Student: The target is a PadR family transcriptional regulator from Lactobacillus: MAIQIQTRLLEGTVLAFINQEDLYGYALTQQVQAVFNISESTIYPVLRRLKKEKYLVTYDEPFQGRNRRYYKITKAGKVELQIINAEWNEFKTKVDQVYRKKVNY

The starting nanobody, numbered sequentially along its chain, is: EVQLVESGGGLVKPGGSLRLSCAASGFTFSTYLMAWFRQAPGKEREFVSAITPGGSAVYADSVKGRFTISRDNAKNSLYLQMNSLRAEDTAVYYCAARLKGYTSITSPSAYVWGQGTLVTVSS

The two are predicted to dock like this:
């Protein structure tokens, strides 16, 4: 059974993509799905939660006669992304140390 | 009971330095993300710096290169070394412990708070 991405790391993934550029929901979903095998139904609740927590804000921009809703990272979102990155590196280091000592070396 | 008690605030001239301390009790300090926030008169409380249980530090852009956060898990203590202080650093500084689970870094309810220590940077 393949390793599934944890919700905290998916939050960091979404923040990282939006930190590079403002994205609307479909474009973000496509970028996340290029890296991880996860559904839109898993990604959309993360976007809603990150907006509720004020890590993201939204604005509308006209596109082909309709409004497109873009997500933009906030200062708080950038700080949270840095924290998630630090947590991941600490976790990764622990796993690597165990594997280096106990797995085919 | 969870307690966070800040100390080390005071009056300092621009370009000067101060070291803030926070003594923690009533919880397993070593497993919590710890942070410093500050609040200037008439402004919202703003993030200054955080340090993970593993010792990785994060800083607001306005303080990067001037402030250094650290922790001593054996002493249940959090520190903030503030160098090259400016008038805009004048604020009440708060020690904070981030509650575990999914909560906003900007939400006051995401933290347990100390009472604060006043830092005044003035000529």
């Amino acid at each position: 059974m393949a390793i599934q991405i944890q919700t905290r790391l998916l939050e960091g993934t979404v923040l990282a993509f939006i930190n590079q550029e403002d994205l609307y929901g479909y474009a973000l979903t496509q970028q996340v799905q290029a890296v991880f095998n996860i559904s839109e139904s898993t990604i959309y609740p993360v976007l809603r939660r990150l907006k509720k927590e004020k890590y993201l804000v939204t604005y509308d921009e006209p596109f082909q006669g309709r409004n497109r809703r873009y997500y933009k990272i906030t200062k708080a979102g950038k700080v949270e992304l840095q924290i998630i990155n630090a947590e991941w590196n600490e976790f990764k280091t622990k796993v690597d140390q165990v594997y280096r000592k106990k797995v085919n070396y | 009971e969870v307690q966070l008690v800040e100390s080390g605030g005071g009056l300092v001239k621009p370009g000067g330095s101060l070291r803030l301390s926070c003594a923690a009790s009533g919880f397993t300090f070593s497993t919590y993300l710890m942070a410093w926030f500050r609040q200037a008169p008439g402004k919202e409380r703003e993030f200054v710096s955080a340090i993970t249980p593993g010792g990785s530090a994060v800083y607001a852009d306005s303080v990067k290169g001037r402030f250094t956060i650290s922790r001593d898990n054996a002493k249940n203590s959090l520190y903030l070394q503030m160098n090259s202080l400016r008038a805009e650093d004048t604020a009440v500084y708060y020690c904070a412990a981030r509650l575990k689970g999914y909560t906003s870094i900007t939400s006051p309810s995401a933290y347990v708070w100390g009472q604060g220590t006043l830092v005044t940077v003035s000529s």

Tutor: Every structure and outcome here is a computed prediction, with no binding measurement behind it.

Student: In the first trial, does Gly54→Ser/Val58→Tyr/Arg98→Thr push the binder's affinity up or down?

Tutor: Down, by prediction, so the starting design remains the baseline. Binder Arg98 originally forms a salt bridge with target Glu80 and a hydrogen bond with target Tyr55. Short, neutral threonine cannot replace that bridge, but the variant has no reliable pose to show which mutation matters.

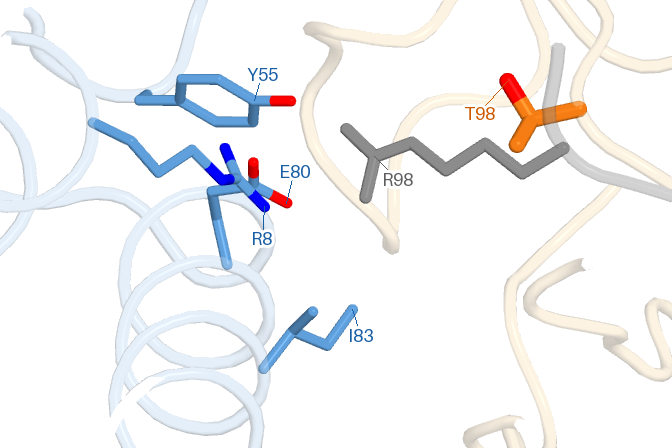
Arg98→Thr on the earlier pose, with the old side chain gray, the new orange, and target Arg8, Tyr55, Glu80 and Ile83 blue. The close-ups each come from a single predicted structure, whose polar contacts are dashed; some don't hold up in repeat predictions, and the text doesn't count them.

Student: Give a verdict on Thr52→Asp/Arg98→Glu/Tyr102→Pro: tighter, looser, or the same?

Tutor: Much looser, the model predicts. Binder Thr52 and Arg98 normally engage target Glu90 and Glu80, respectively, so both new acids would face negative charges. Repulsion is plausible, though the variant cannot be placed with confidence.

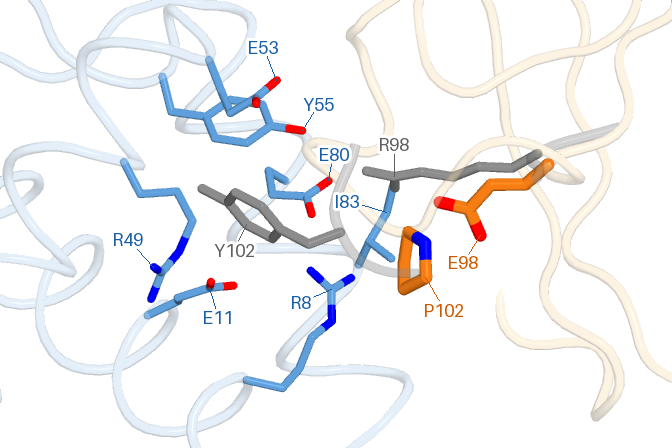
Tyr102→Pro/Arg98→Glu on the earlier pose, with target Arg49, Glu53 and Glu80.

Student: How does Leu33→Ile/Gly54→Glu/Tyr59→Phe/Tyr102→Phe affect recognition of the target?

Tutor: Predicted recognition suffers badly. In the baseline, binder Leu33 rests against target Ile83, and binder Tyr102 against target Glu11, Arg49 and Glu53. Even conservative swaps might disturb these fits, and the new glutamate might repel target Glu90, but no dependable pose settles it.

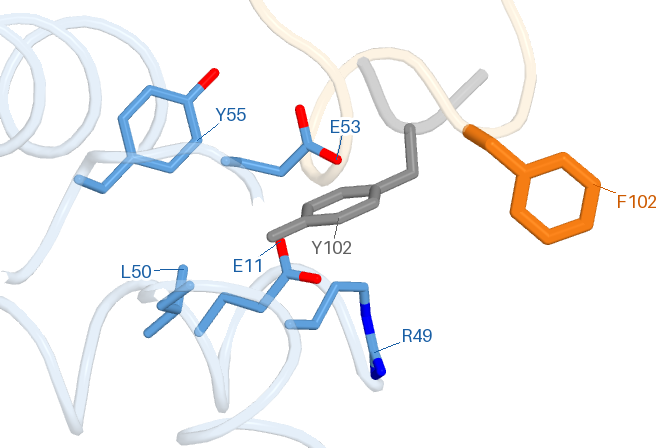
Tyr102→Phe with target Glu11, Arg49 and Glu53.

Student: Judge Tyr59→Leu/Gly101→Lys/Thr103→Lys: does binding drop?

Tutor: No, predicted binding climbs, and this becomes the baseline. The contacts don't explain why. Binder Leu59 only grazes target Gln82, as tyrosine does, binder Lys101 finds no steady partner, and position 103 trades a backbone hydrogen bond to target Tyr55 for faint contact.

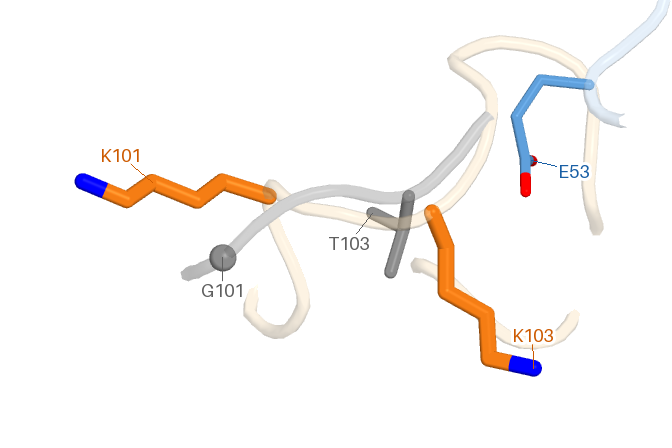
Thr103→Lys/Gly101→Lys with target Glu53.

Student: Would you keep Thr106→Phe or drop it?

Tutor: Keep it; predicted binding improves, and it joins the baseline. Threonine lies against only target Ala76, whereas phenylalanine spans target Lys75, Ala76 and Val79. The ring probably buries more nonpolar surface on this helix, outweighing a lost contact between binder Val58 and target Ile83.

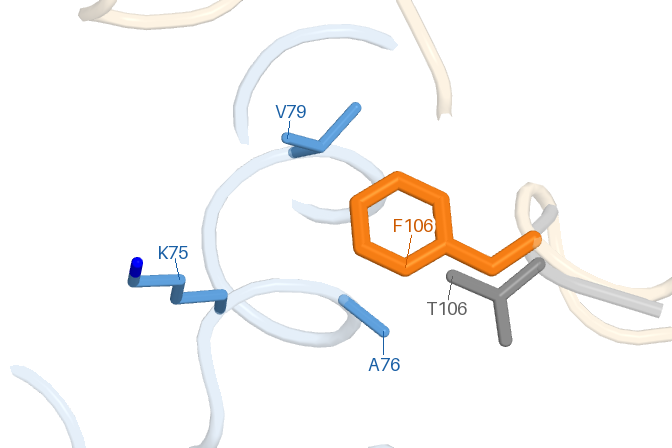
Thr106→Phe with target Lys75, Ala76 and Val79.

Student: I'd welcome your opinion on whether Arg98→Lys/Lys101→Pro/Phe106→Leu pushes affinity up or down.

Tutor: Far down, as modelled. Binder Lys98 keeps the positive charge but loses target Glu80 and Tyr55, perhaps for want of arginine's reach. Binder Leu106 retains only target Ala76. Either loss could contribute, as could proline's constraint on the loop.

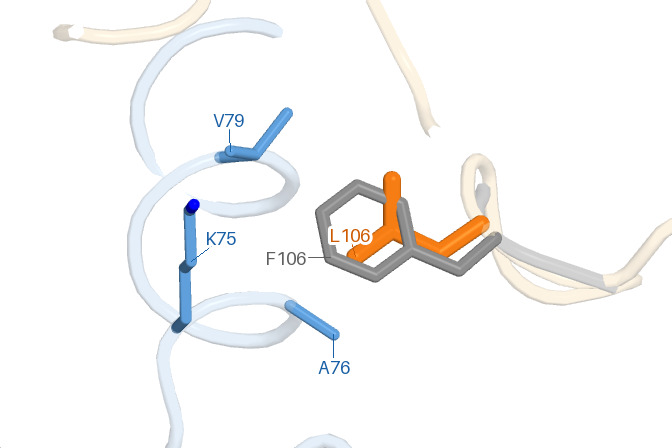
Phe106→Leu with target Lys75, Ala76 and Val79.

Student: Is Tyr32→His/Arg98→Lys/Lys103→Gly tighter, looser, or the same?

Tutor: Much looser in the prediction. Lysine again fails to inherit arginine's contacts. Binder Lys103 has a backbone hydrogen bond to target Tyr55 in the current baseline, and glycine preserves it, which points suspicion toward position 98 without isolating it.

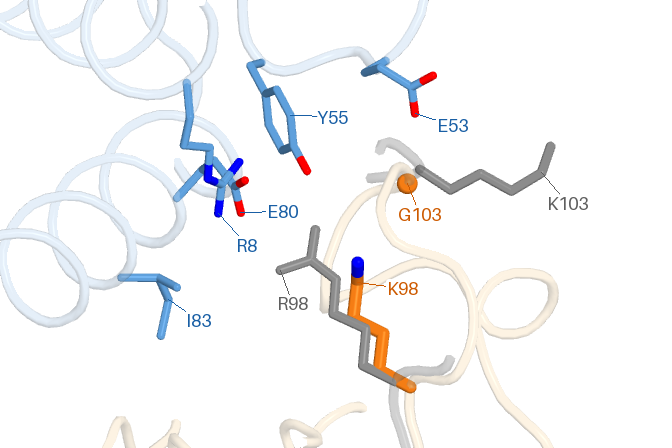
Arg98→Lys/Lys103→Gly with target Glu53, Tyr55 and Glu80.

Student: Help me understand the effect of Val58→Ala/Arg98→His/Lys103→Phe on recognition.

Tutor: Computed recognition suffers greatly, and no trustworthy pose emerges. Alanine may be too small to replace binder Val58 against target Gln82, and histidine, short and mostly neutral, is unlikely to sustain the salt bridge to target Glu80.

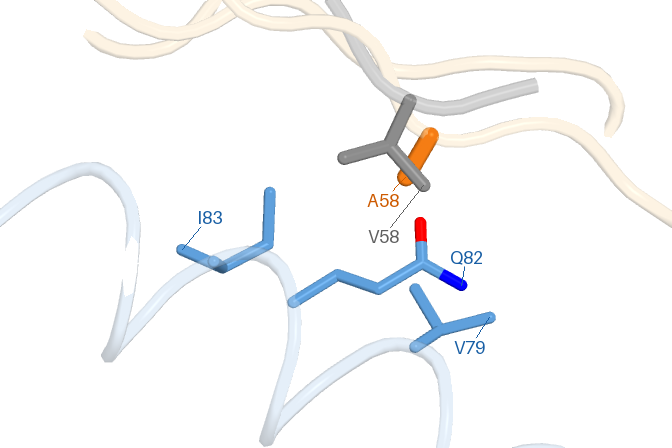
Val58→Ala with target Val79, Gln82 and Ile83.

Student: Does binding drop with Gly54→Leu/Arg98→Gly/Ser104→Lys?

Tutor: Yes, it is predicted to drop steeply. Glycine removes the side chain that pairs with target Glu80, while long lysine replaces a small serine nestled against target Glu53 and Tyr55. With the pose uncertain, crowding there is only a guess.

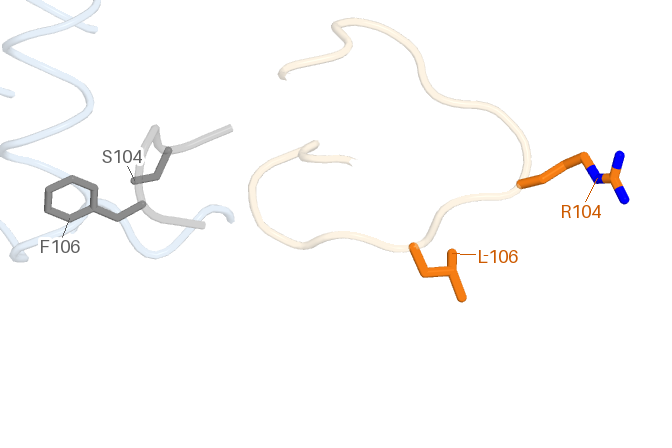
Ser104→Lys on the earlier pose, with target Glu53, Tyr55 and Ala76.

Student: And Gly54→Arg/Ser56→Thr/Ser104→Arg/Phe106→Leu, the trial that comes just before that one: keep it or drop it?

Tutor: Drop it; predicted binding suffers heavily. Binder Thr56 keeps the hydrogen bond to target Glu90, and binder Arg54 reaches that glutamate too, though close to positively charged target Lys94. Binder positions 104 and 106 both lose steady contact, which is probably the greater cost.

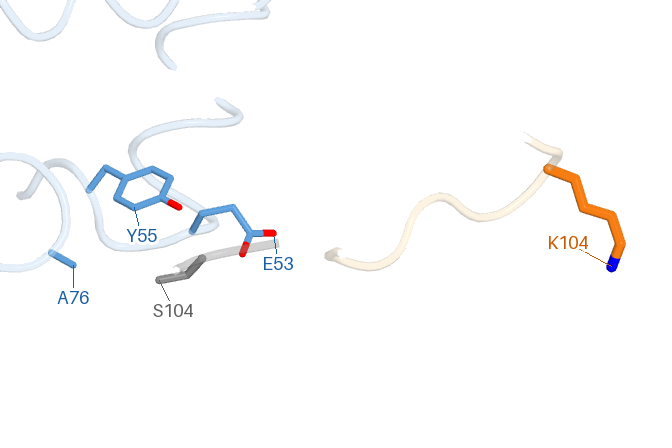
Ser104→Lys from the preceding comparison, laid onto the earlier pose beside target Glu53, Tyr55 and Ala76.

Student: Does Gly54→Asn/Gly55→His/Tyr102→Trp/Phe106→Ile move affinity up or down?

Tutor: Sharply down, by prediction. Binder Asn54 gains a hydrogen bond to target Glu90, but binder Trp102 loses the baseline's backbone hydrogen bond to target Arg49, and binder Ile106 touches only target Ala76. Being hydrophobic seems insufficient to match phenylalanine's coverage.

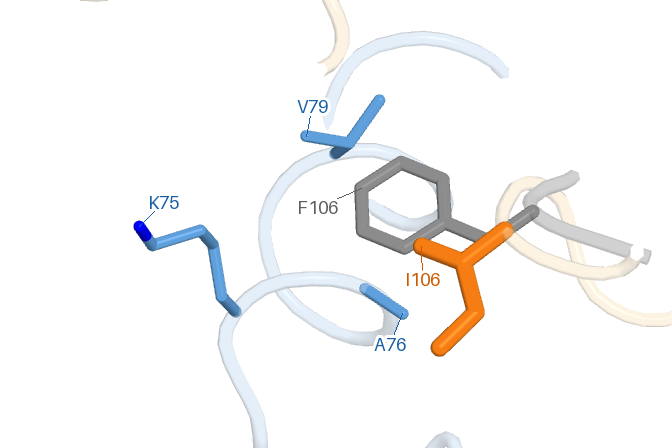
Phe106→Ile with target Lys75, Ala76 and Val79.

Student: Your verdict on Tyr102→Arg: tighter, looser, or the same?

Tutor: About the same, as computed, so the baseline keeps tyrosine. Arginine leans against target Arg49 instead of making the backbone hydrogen bond. The added packing may offset that loss and the closeness of two positive charges.

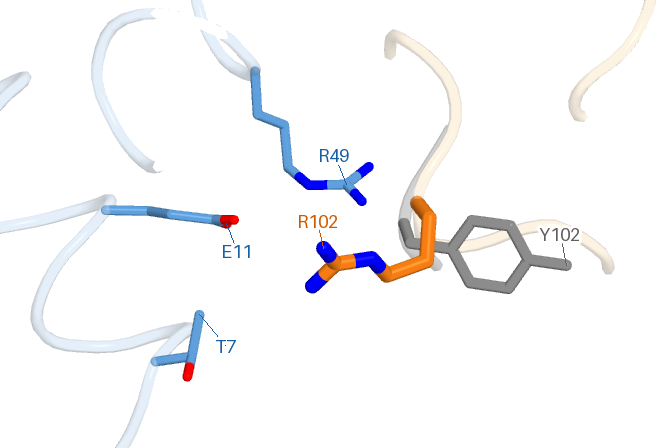
Tyr102→Arg with target Thr7, Glu11 and Arg49.

Student: What does Arg98→Met/Lys101→Gln/Ser104→Asn/Ile105→Asn do to recognition?

Tutor: Modelled recognition suffers severely, and the binder sits differently. In the baseline, binder Ile105 contacts target Ala76, Val79 and Ile83, a nonpolar patch that probably suits asparagine poorly. Neither new asparagine holds a steady contact, and uncharged Met98 on the binder cannot form the salt bridge.

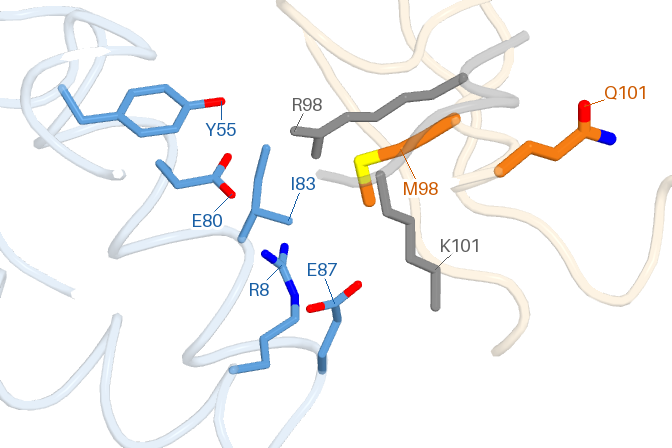
Arg98→Met/Lys101→Gln with target Arg8, Tyr55, Glu80 and Glu87.

Student: Judge Gly54→Ala/Lys103→Trp/Ser104→Tyr/Ile105→Trp: does binding drop?

Tutor: Yes, a large drop is predicted. The pose moves, binder positions 103 to 105 lose their backbone hydrogen bonds to target Glu53 and Tyr55, and binder Phe106 leaves target Lys75 and Ala76. Three consecutive aromatics may be too bulky for such a close approach.

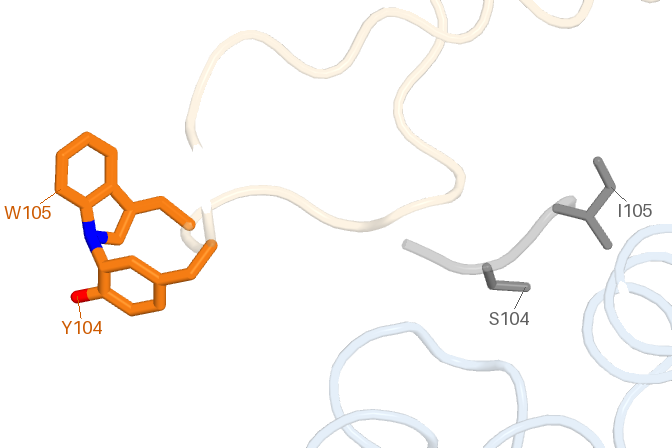
Ile105→Trp/Ser104→Tyr, with the old binder laid onto the new pose.

Student: Would you keep Gly54→Arg/Ile105→Ala/Phe106→Gln?

Tutor: Drop it; expected binding is far weaker. Binder Arg54 gains a salt bridge to target Glu90, and binder Gln106 a hydrogen bond to the backbone of target Ala76. Yet most of the nonpolar packing from positions 105 and 106 disappears, and the polar gains apparently cannot replace it.

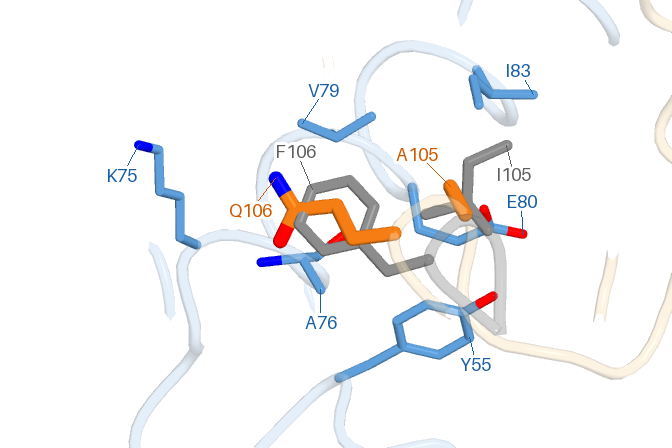
Ile105→Ala/Phe106→Gln with target Tyr55, Ala76, Val79 and Ile83.

Student: Does Tyr102→Arg/Ser107→Asp/Ser109→Asp/Tyr111→Asn push affinity up or down?

Tutor: Up, by prediction, and all four mutations enter the baseline. Binder Arg102 now combines packing and a backbone hydrogen bond with target Arg49. Binder Asp107 sits near like-charged target Glu53, and the other two have no steady partner. Elsewhere, binder Ser56 gains a backbone hydrogen bond to target Glu90, and binder Ser104 switches its own from target Glu53 to Tyr55, which loses its bonds to binder Arg98 and Lys103. These mixed changes offer no clear explanation, though the neutral result for Tyr102→Arg alone suggests its companions matter.

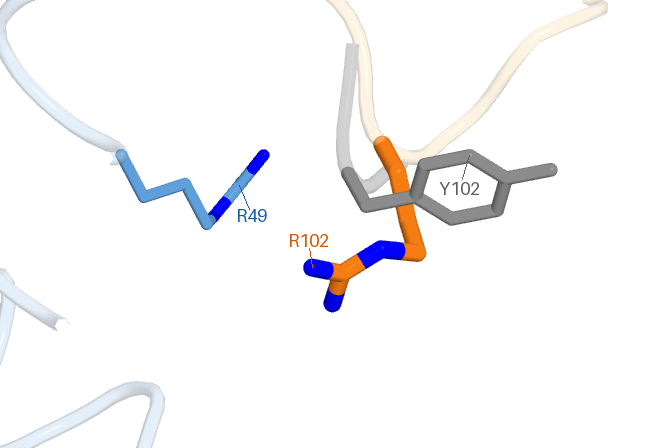
Tyr102→Arg with target Arg49.

Student: Give a verdict on Gly54→Ile/Arg98→His/Phe106→Glu: tighter, looser, or the same?

Tutor: Looser, the model says. Binder His98 loses the bridge to target Glu80, and binder Glu106 meets only target Ala76, without pairing with target Lys75. Extra packing around target Glu90 seems too little to compensate.

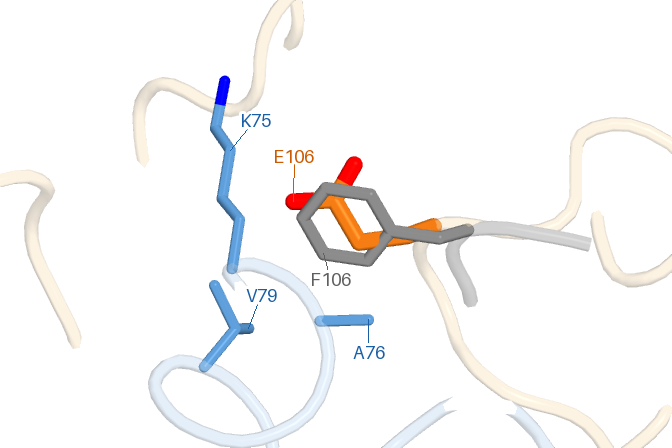
Phe106→Glu with target Lys75, Ala76 and Val79.

Student: How does Ser104→Trp affect recognition?

Tutor: Predicted recognition suffers greatly. Tryptophan lies against target Glu53 and Tyr55 but loses serine's backbone hydrogen bond to the latter, and binder Phe106 slips off target Lys75. The bulk probably displaces the loop, at a cost that a new salt bridge from binder Arg98 to target Glu87 doesn't recover.

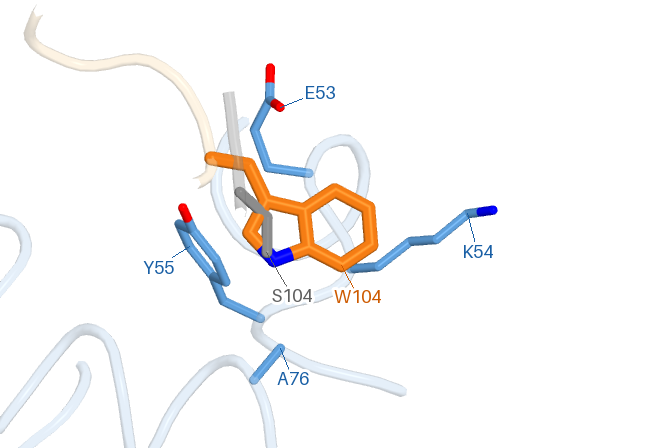
Ser104→Trp with target Glu53, Lys54, Tyr55 and Ala76.

Student: Which design comes out best overall?

Tutor: The one carrying Tyr59→Leu/Gly101→Lys/Tyr102→Arg/Thr103→Lys/Thr106→Phe/Ser107→Asp/Ser109→Asp/Tyr111→Asn. It is predicted to be far better than the start, with a confidently modelled interface: EVQLVESGGGLVKPGGSLRLSCAASGFTFSTYLMAWFRQAPGKEREFVSAITPGGSAVLADSVKGRFTISRDNAKNSLYLQMNSLRAEDTAVYYCAARLKKRKSIFDPDANVWGQGTLVTVSS

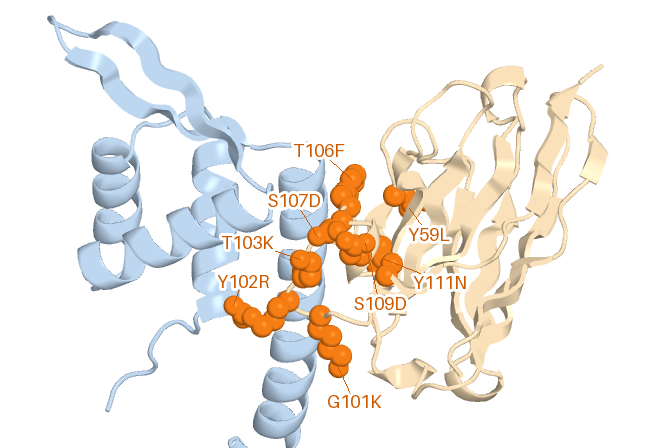
The final complex, with the target pale blue, the binder pale orange, and side chains that differ from the start as orange spheres.

Student: So what does this target want from a binder?

Tutor: The predictions favor phenylalanine at binder position 106, covering target Lys75, Ala76 and Val79, and a small serine at 104, close to target Tyr55. Single mutations support both. They also favor arginine at 98, paired with target Glu80, and nonpolar isoleucine at 105, although replacements there always come with other mutations.

Around that core, binder Leu33, Phe47 and Val58 supply nonpolar packing against target Val79, Gln82 and Ile83, while the small polar Thr52 and Ser56 of the binder hydrogen-bond to target Glu90. Binder position 102 accepts tyrosine or arginine beside target Arg49.

The predictions argue against bulk at 104, smaller or polar replacements at 105 and 106, and giving up the arginine at 98, even for lysine. Added contacts from binder position 54 never rescue a variant that weakens this core.